# Reading the changes in a minibinder for a Citrus SUMO-like protein

The target is a Rad60/SUMO-like domain-containing protein from Citrus.

Target sequence: MEKSPDNIPDQHFINLVVKGQDNDPLYFEFRRDWEIKKLLITYCEKKDAQYGTFPFLINGNRFPHIRTPDQLGLKDGDEIVATFYAGGA

Starting binder: GLSVEVRVIEDDGEPYFSVLISRRVGGRERYTLAEMPASYVTEANARRVAERMLAIARRAAGLENDAELLAQLARFLRDFEREVREHRRRAAQ

Every structure and outcome here is a computed prediction, and none comes from a binding experiment.

## 1. R28E and Y40D

Q: What happens when the binder gains acidic side chains through R28E and Y40D?

A: Predicted binding is much stronger, and this variant becomes the parent sequence. Position 28, on strand 3, still rests against target Y27, but the binder shifts, and its E29 gains a backbone hydrogen bond with Y27. Loop position 40 makes no lasting contact either way. Extended strand pairing may explain the gain, though neither change is tested alone.

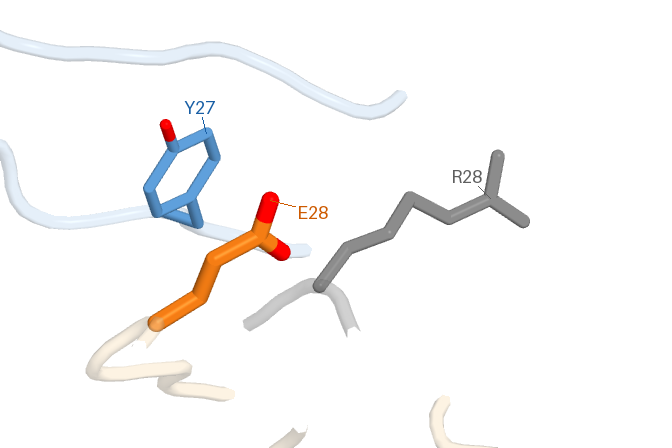
R28E beside target Y27, with the old binder overlaid on the new pose (old side chain gray, new orange, target residues blue). Here and below, any dashes link polar atoms that lie close in one sampled model; the text counts only contacts that most of the models share.

## 2. E35A and R52S

Q: How does the binder respond to the shorter side chains of E35A and R52S?

A: It is predicted to bind much more weakly. On strand 3, A35 keeps target W34 but no longer reaches K38, suggesting a cost in packing. Position 52, in helix 1, has no stable contact before or after.

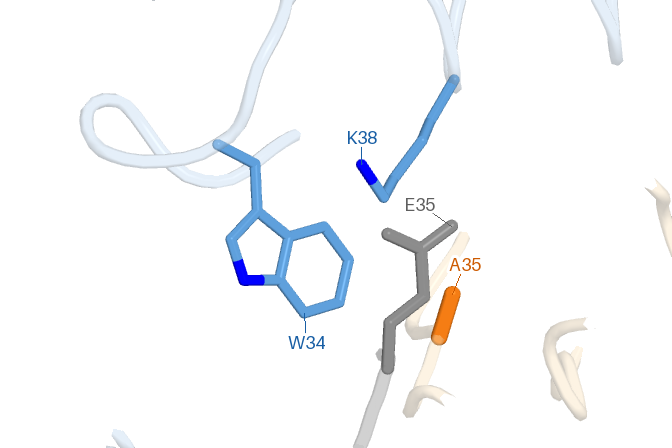
E35A with target W34 and K38.

## 3. D12A and M36F

Q: What about D12A in a loop and M36F on strand 3?

A: Predicted binding is far weaker, and the binder cannot be placed reliably. In the parent sequence, D12 only grazes target K37 and M36 has no lasting partner, so the contacts do not explain this.

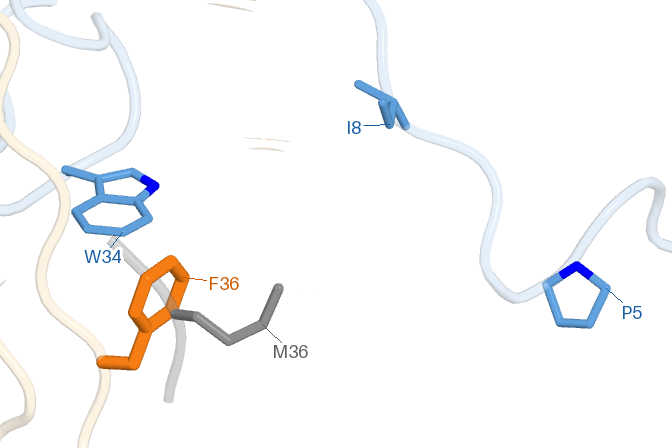
M36F with target P5, I8 and W34.

## 4. Y16H and V49N

Q: Where do Y16H on strand 2 and V49N in helix 1 lead?

A: To much weaker predicted binding. Tyrosine lies against target K38, which the smaller histidine hardly reaches, and a new salt bridge from binder E35 to K38 does not compensate. V49N makes no regular target contact but might disturb the binder's fold.

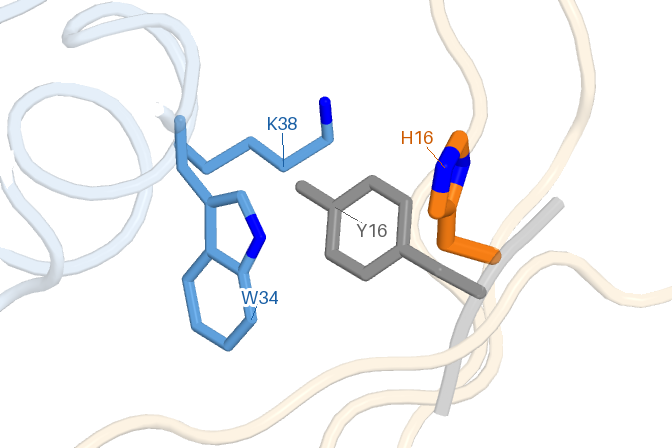
Y16H with target W34 and K38.

## 5. R52L and R59E

Q: What follows from replacing helix 1 arginines through R52L and R59E?

A: Computed binding weakens greatly. Neither position holds the target steadily in either design, leaving no explanation in the contacts.

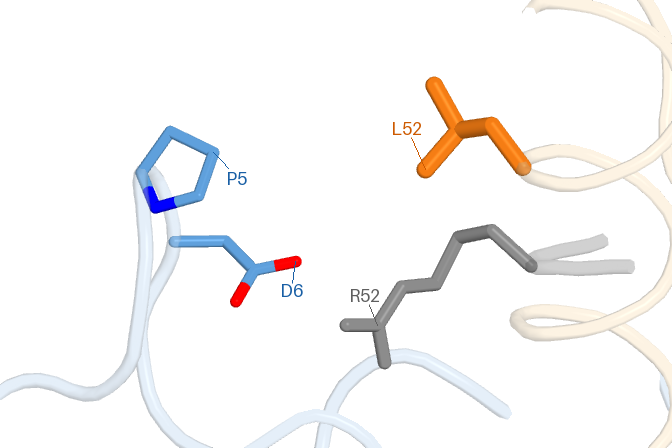
R52L with target P5 and D6.

## 6. E28R and D40F

Q: Suppose E28R restores the arginine while D40F makes the loop position aromatic again?

A: Predicted binding becomes much weaker, with no dependable pose. Binder E28 had rested on target Y27. The result fits a preference for acid at one or both positions, without telling us which.

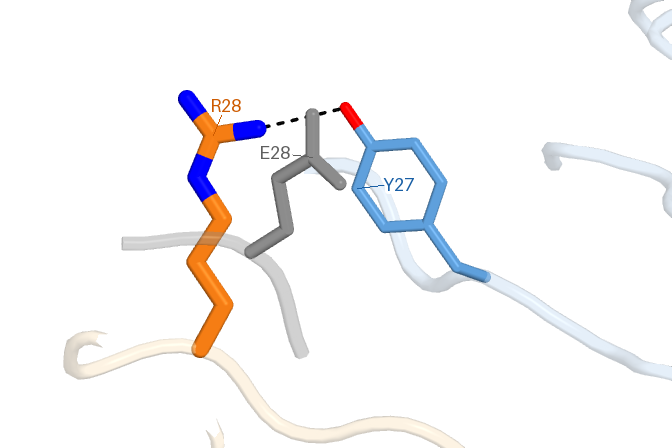
E28R with target Y27.

## 7. E5R and R52K

Q: How does a charge reversal on strand 1, E5R, fare alongside R52K?

A: The variant is expected to bind far more weakly. Binder E5 loses its salt bridge to target K46, which an arginine would plausibly repel. Binder K52 gains contact with target I8, but the pair is still a net loss.

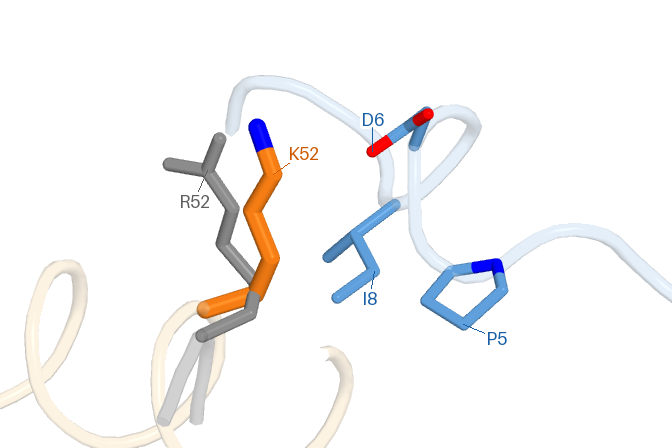
R52K with target P5, D6 and I8.

## 8. D11W and M36A

Q: What does a bulky loop residue, D11W, do together with M36A?

A: Modelled binding is much weaker. Tryptophan removes a negative charge near target E35 and extends its packing from K37 to K38 and I41. Binder E35 gains a salt bridge to K38, while binder Y16 loses its contact there. The ring may crowd this patch, although M36A could also matter.

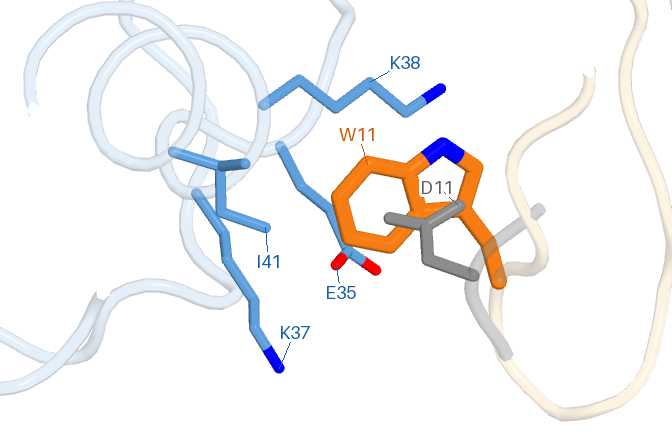
D11W with target E35, K37, K38 and I41.

## 9. E29N and Y31P

Q: What if strand 3 takes E29N and Y31P?

A: Far weaker binding is predicted, and no trustworthy pose emerges. Both original residues pair with the target's backbone, and binder Y31 also nestles against target L26, F28 and K46. Proline lacks both the backbone NH and the aromatic ring, so it probably disrupts pairing and packing together.

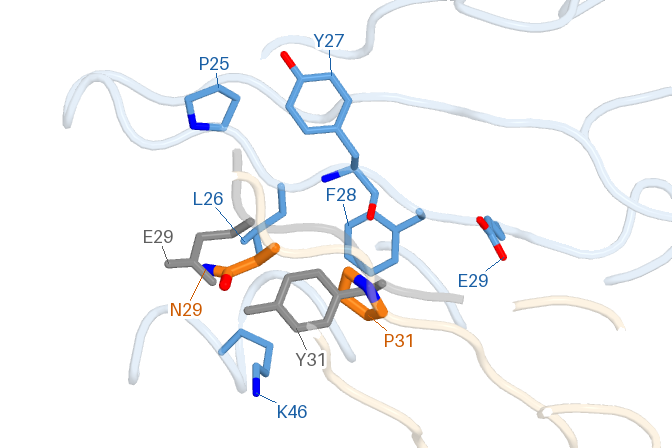
Y31P and E29N with target P25, L26, Y27, F28, E29 and K46.

## 10. E28Y and T32N

Q: And E28Y with T32N, on the same strand?

A: This pair greatly weakens predicted binding. Binder N32 keeps the hydrogen bond to target E29, and Y28 touches target P25 as well as Y27. These contacts do not account for the loss, though the acid at 28 is again missing.

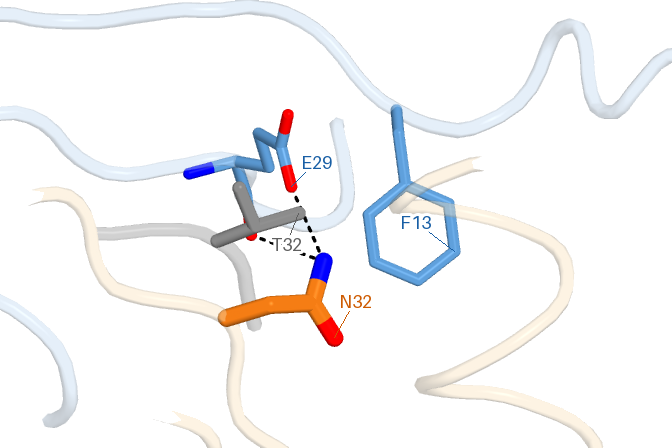
T32N with target F13 and E29.

## 11. R23Y and R52W

Q: What comes of trading arginines for aromatics with R23Y and R52W?

A: Predicted binding is much weaker, and the binder's placement is uncertain. Tyrosine cannot reproduce the salt bridge from R23, on strand 2, to target E29. That is a plausible cause, as is added bulk at 52.

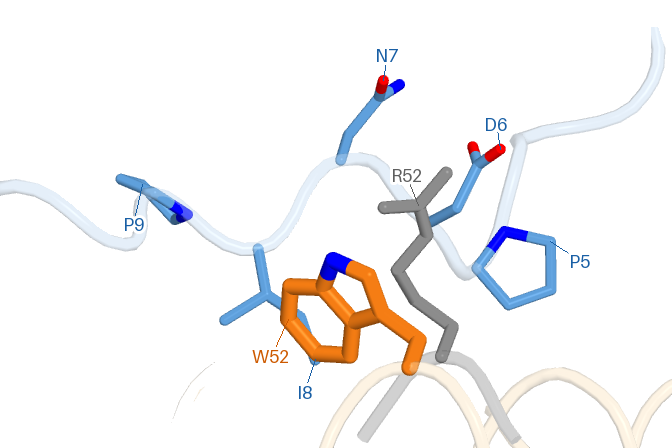
R52W, overlaid on the parent's pose, with target P5, D6, N7, I8 and P9.

## 12. Y31D and R59N

Q: How do Y31D and R59N affect the complex?

A: They make computed binding far weaker, leaving no convincing pose. Aspartate retains a backbone NH but cannot cover target L26 and F28 as tyrosine does. This suggests that the ring itself matters, although R59N, at a position without regular contact, may contribute.

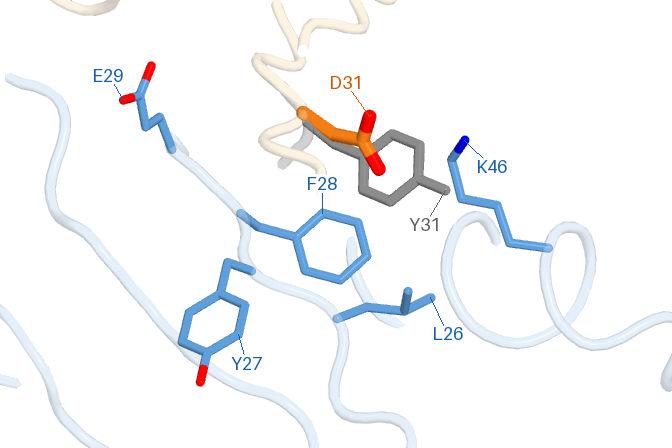
Y31D with target L26, Y27, F28, E29 and K46.

## 13. Y16D and E35L

Q: What if Y16D adds an acid to strand 2 while E35L removes one from strand 3?

A: Predicted binding is stronger, and both changes enter the parent sequence. Binder D16 forms a salt bridge with target K38, where tyrosine simply packed. L35 touches target F30 in addition to W34 and K38. Binder I9 also gains K38, while binder R30 loses its polar links to target N15 and E29. The changes may be complementary, with aspartate serving the lysine's charged tip and leucine the nonpolar surface nearby.

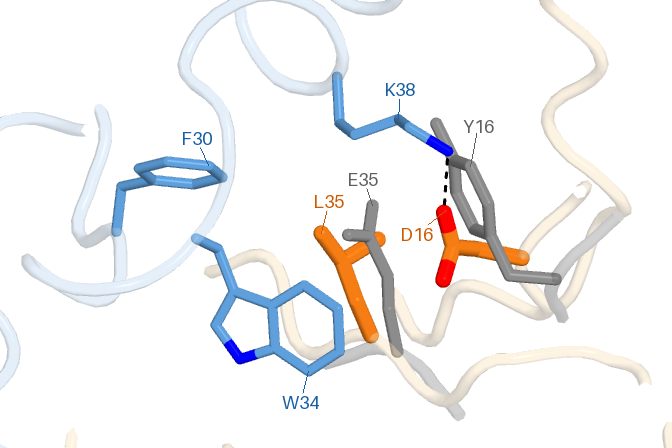
E35L and Y16D with target F30, W34 and K38.

## 14. L35M and M36W

Q: What do the adjacent changes L35M and M36W bring?

A: Much weaker predicted binding. Binder M35 adds backbone hydrogen bonds to target Q11 and R31, and W36 reaches I8 and Q11. However, the binder moves, separating its E5 from target K46 and its I9 from K38 and I41. The new contacts apparently cost more than they return.

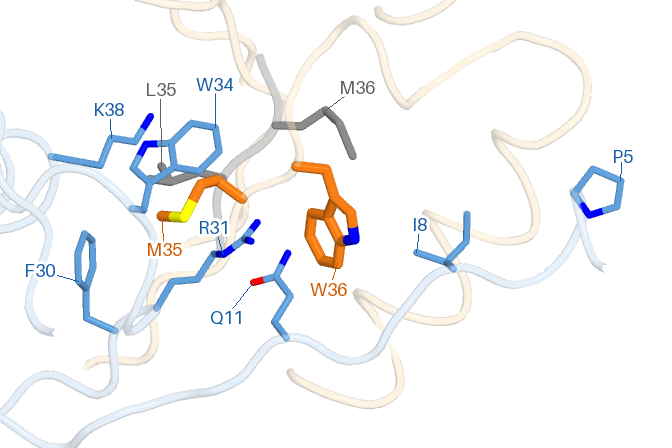
L35M and M36W with target P5, I8, Q11, F30, R31, W34 and K38.

## 15. E14A and R30P

Q: How does the loop change E14A combine with R30P on strand 3?

A: Binding is predicted to be far weaker, with no reliable arrangement. In the parent sequence, E14 makes a backbone hydrogen bond to target K38 and R30 leans on Y27. Proline may distort the pairing strand, but its effect is not isolated.

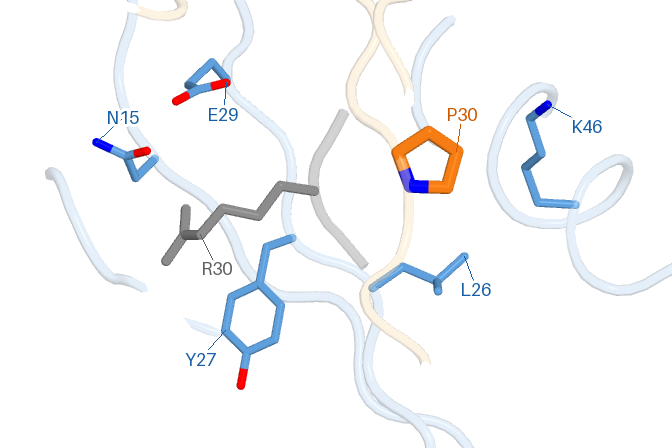
R30P, overlaid on the parent's pose, with target N15, L26, Y27, E29 and K46.

## 16. D16Y and R48A

Q: What happens when D16Y brings tyrosine back, accompanied by R48A in helix 1?

A: Predicted binding is weaker. Packing against target W34 and K38 replaces the salt bridge to K38. Position 48 has no lasting contact, so the lost charge pairing is the likelier cause, though unproven.

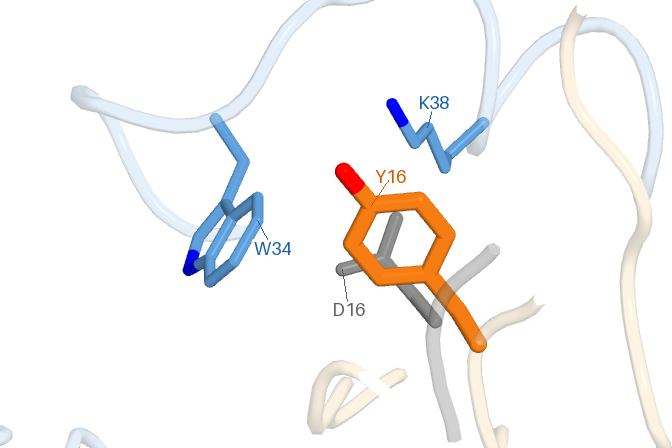
D16Y with target W34 and K38.

## 17. D16E and V49L

Q: What difference does an extra carbon make in each of D16E and V49L?

A: Modelled binding is much weaker, and the pose is unresolved. Glutamate keeps the charge that paired with target K38, so charge alone is insufficient. Its length may fit poorly, or L49 may strain the binder's fold.

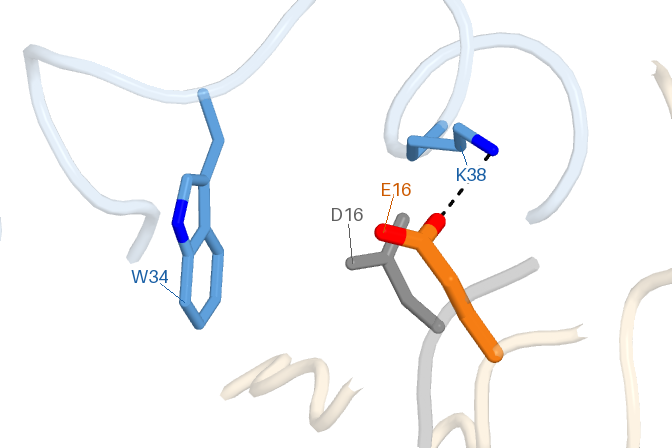
D16E with target W34 and K38.

## 18. S22K and M53R

Q: What results from adding positive charges through S22K on strand 2 and M53R in helix 1?

A: The prediction is far weaker binding, without a credible pose. Binder S22 just brushes target K46, so lysine there might be repelled. M53 has no stable target contact, and replacing it could affect folding.

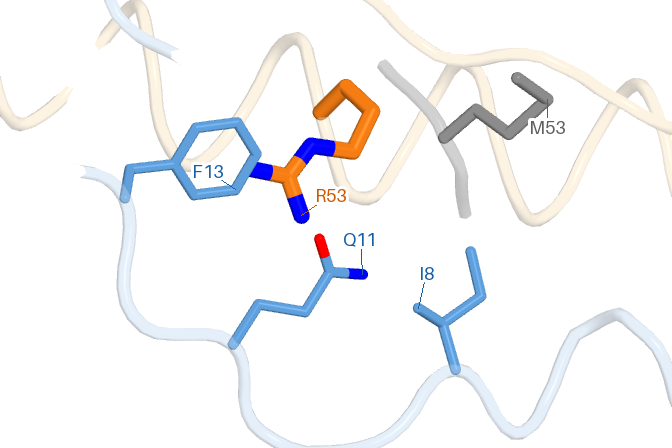
M53R, overlaid on the parent's pose, with target I8, Q11 and F13.

## What the target wants

The best design is variant 13, which carries Y16D, R28E, E35L and Y40D and is predicted to bind much more strongly than the start.

Final binder: GLSVEVRVIEDDGEPDFSVLISRRVGGEERYTLALMPASDVTEANARRVAERMLAIARRAAGLENDAELLAQLARFLRDFEREVREHRRRAAQ

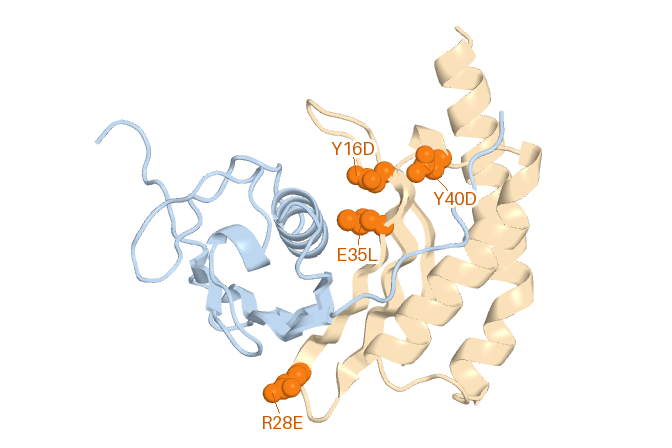
The final complex, with the target pale blue, the binder pale orange and side chains that differ from the start as orange spheres.

The predictions favor a binder strand whose backbone, at positions 29, 31 and 33, pairs with target Y27 and E29. Along it, they favor aromatic Y31 against target L26, F28 and K46, and leucines at 33 and 35 against F30, with L35 also covering W34 and K38. In the final model, binder I9 packs against target K38 and I41, while R52, I56 and A60 of helix 1 cover the patch of target D6, I8 and F13.

Around this core, the models favor complementary charges: binder D11 and D16 for target K38, E5 for K46, R7 for E45, and R23 for E29. Acids at binder positions 28 and 40 are favored as a pair.

Since every variant combines changes, warnings about single positions remain inferences. The predictions argue against proline in the pairing strand, losing the ring at 31, positive charge facing target K46, and large aromatics at binder positions 11, 36 or 52, even where they add contacts.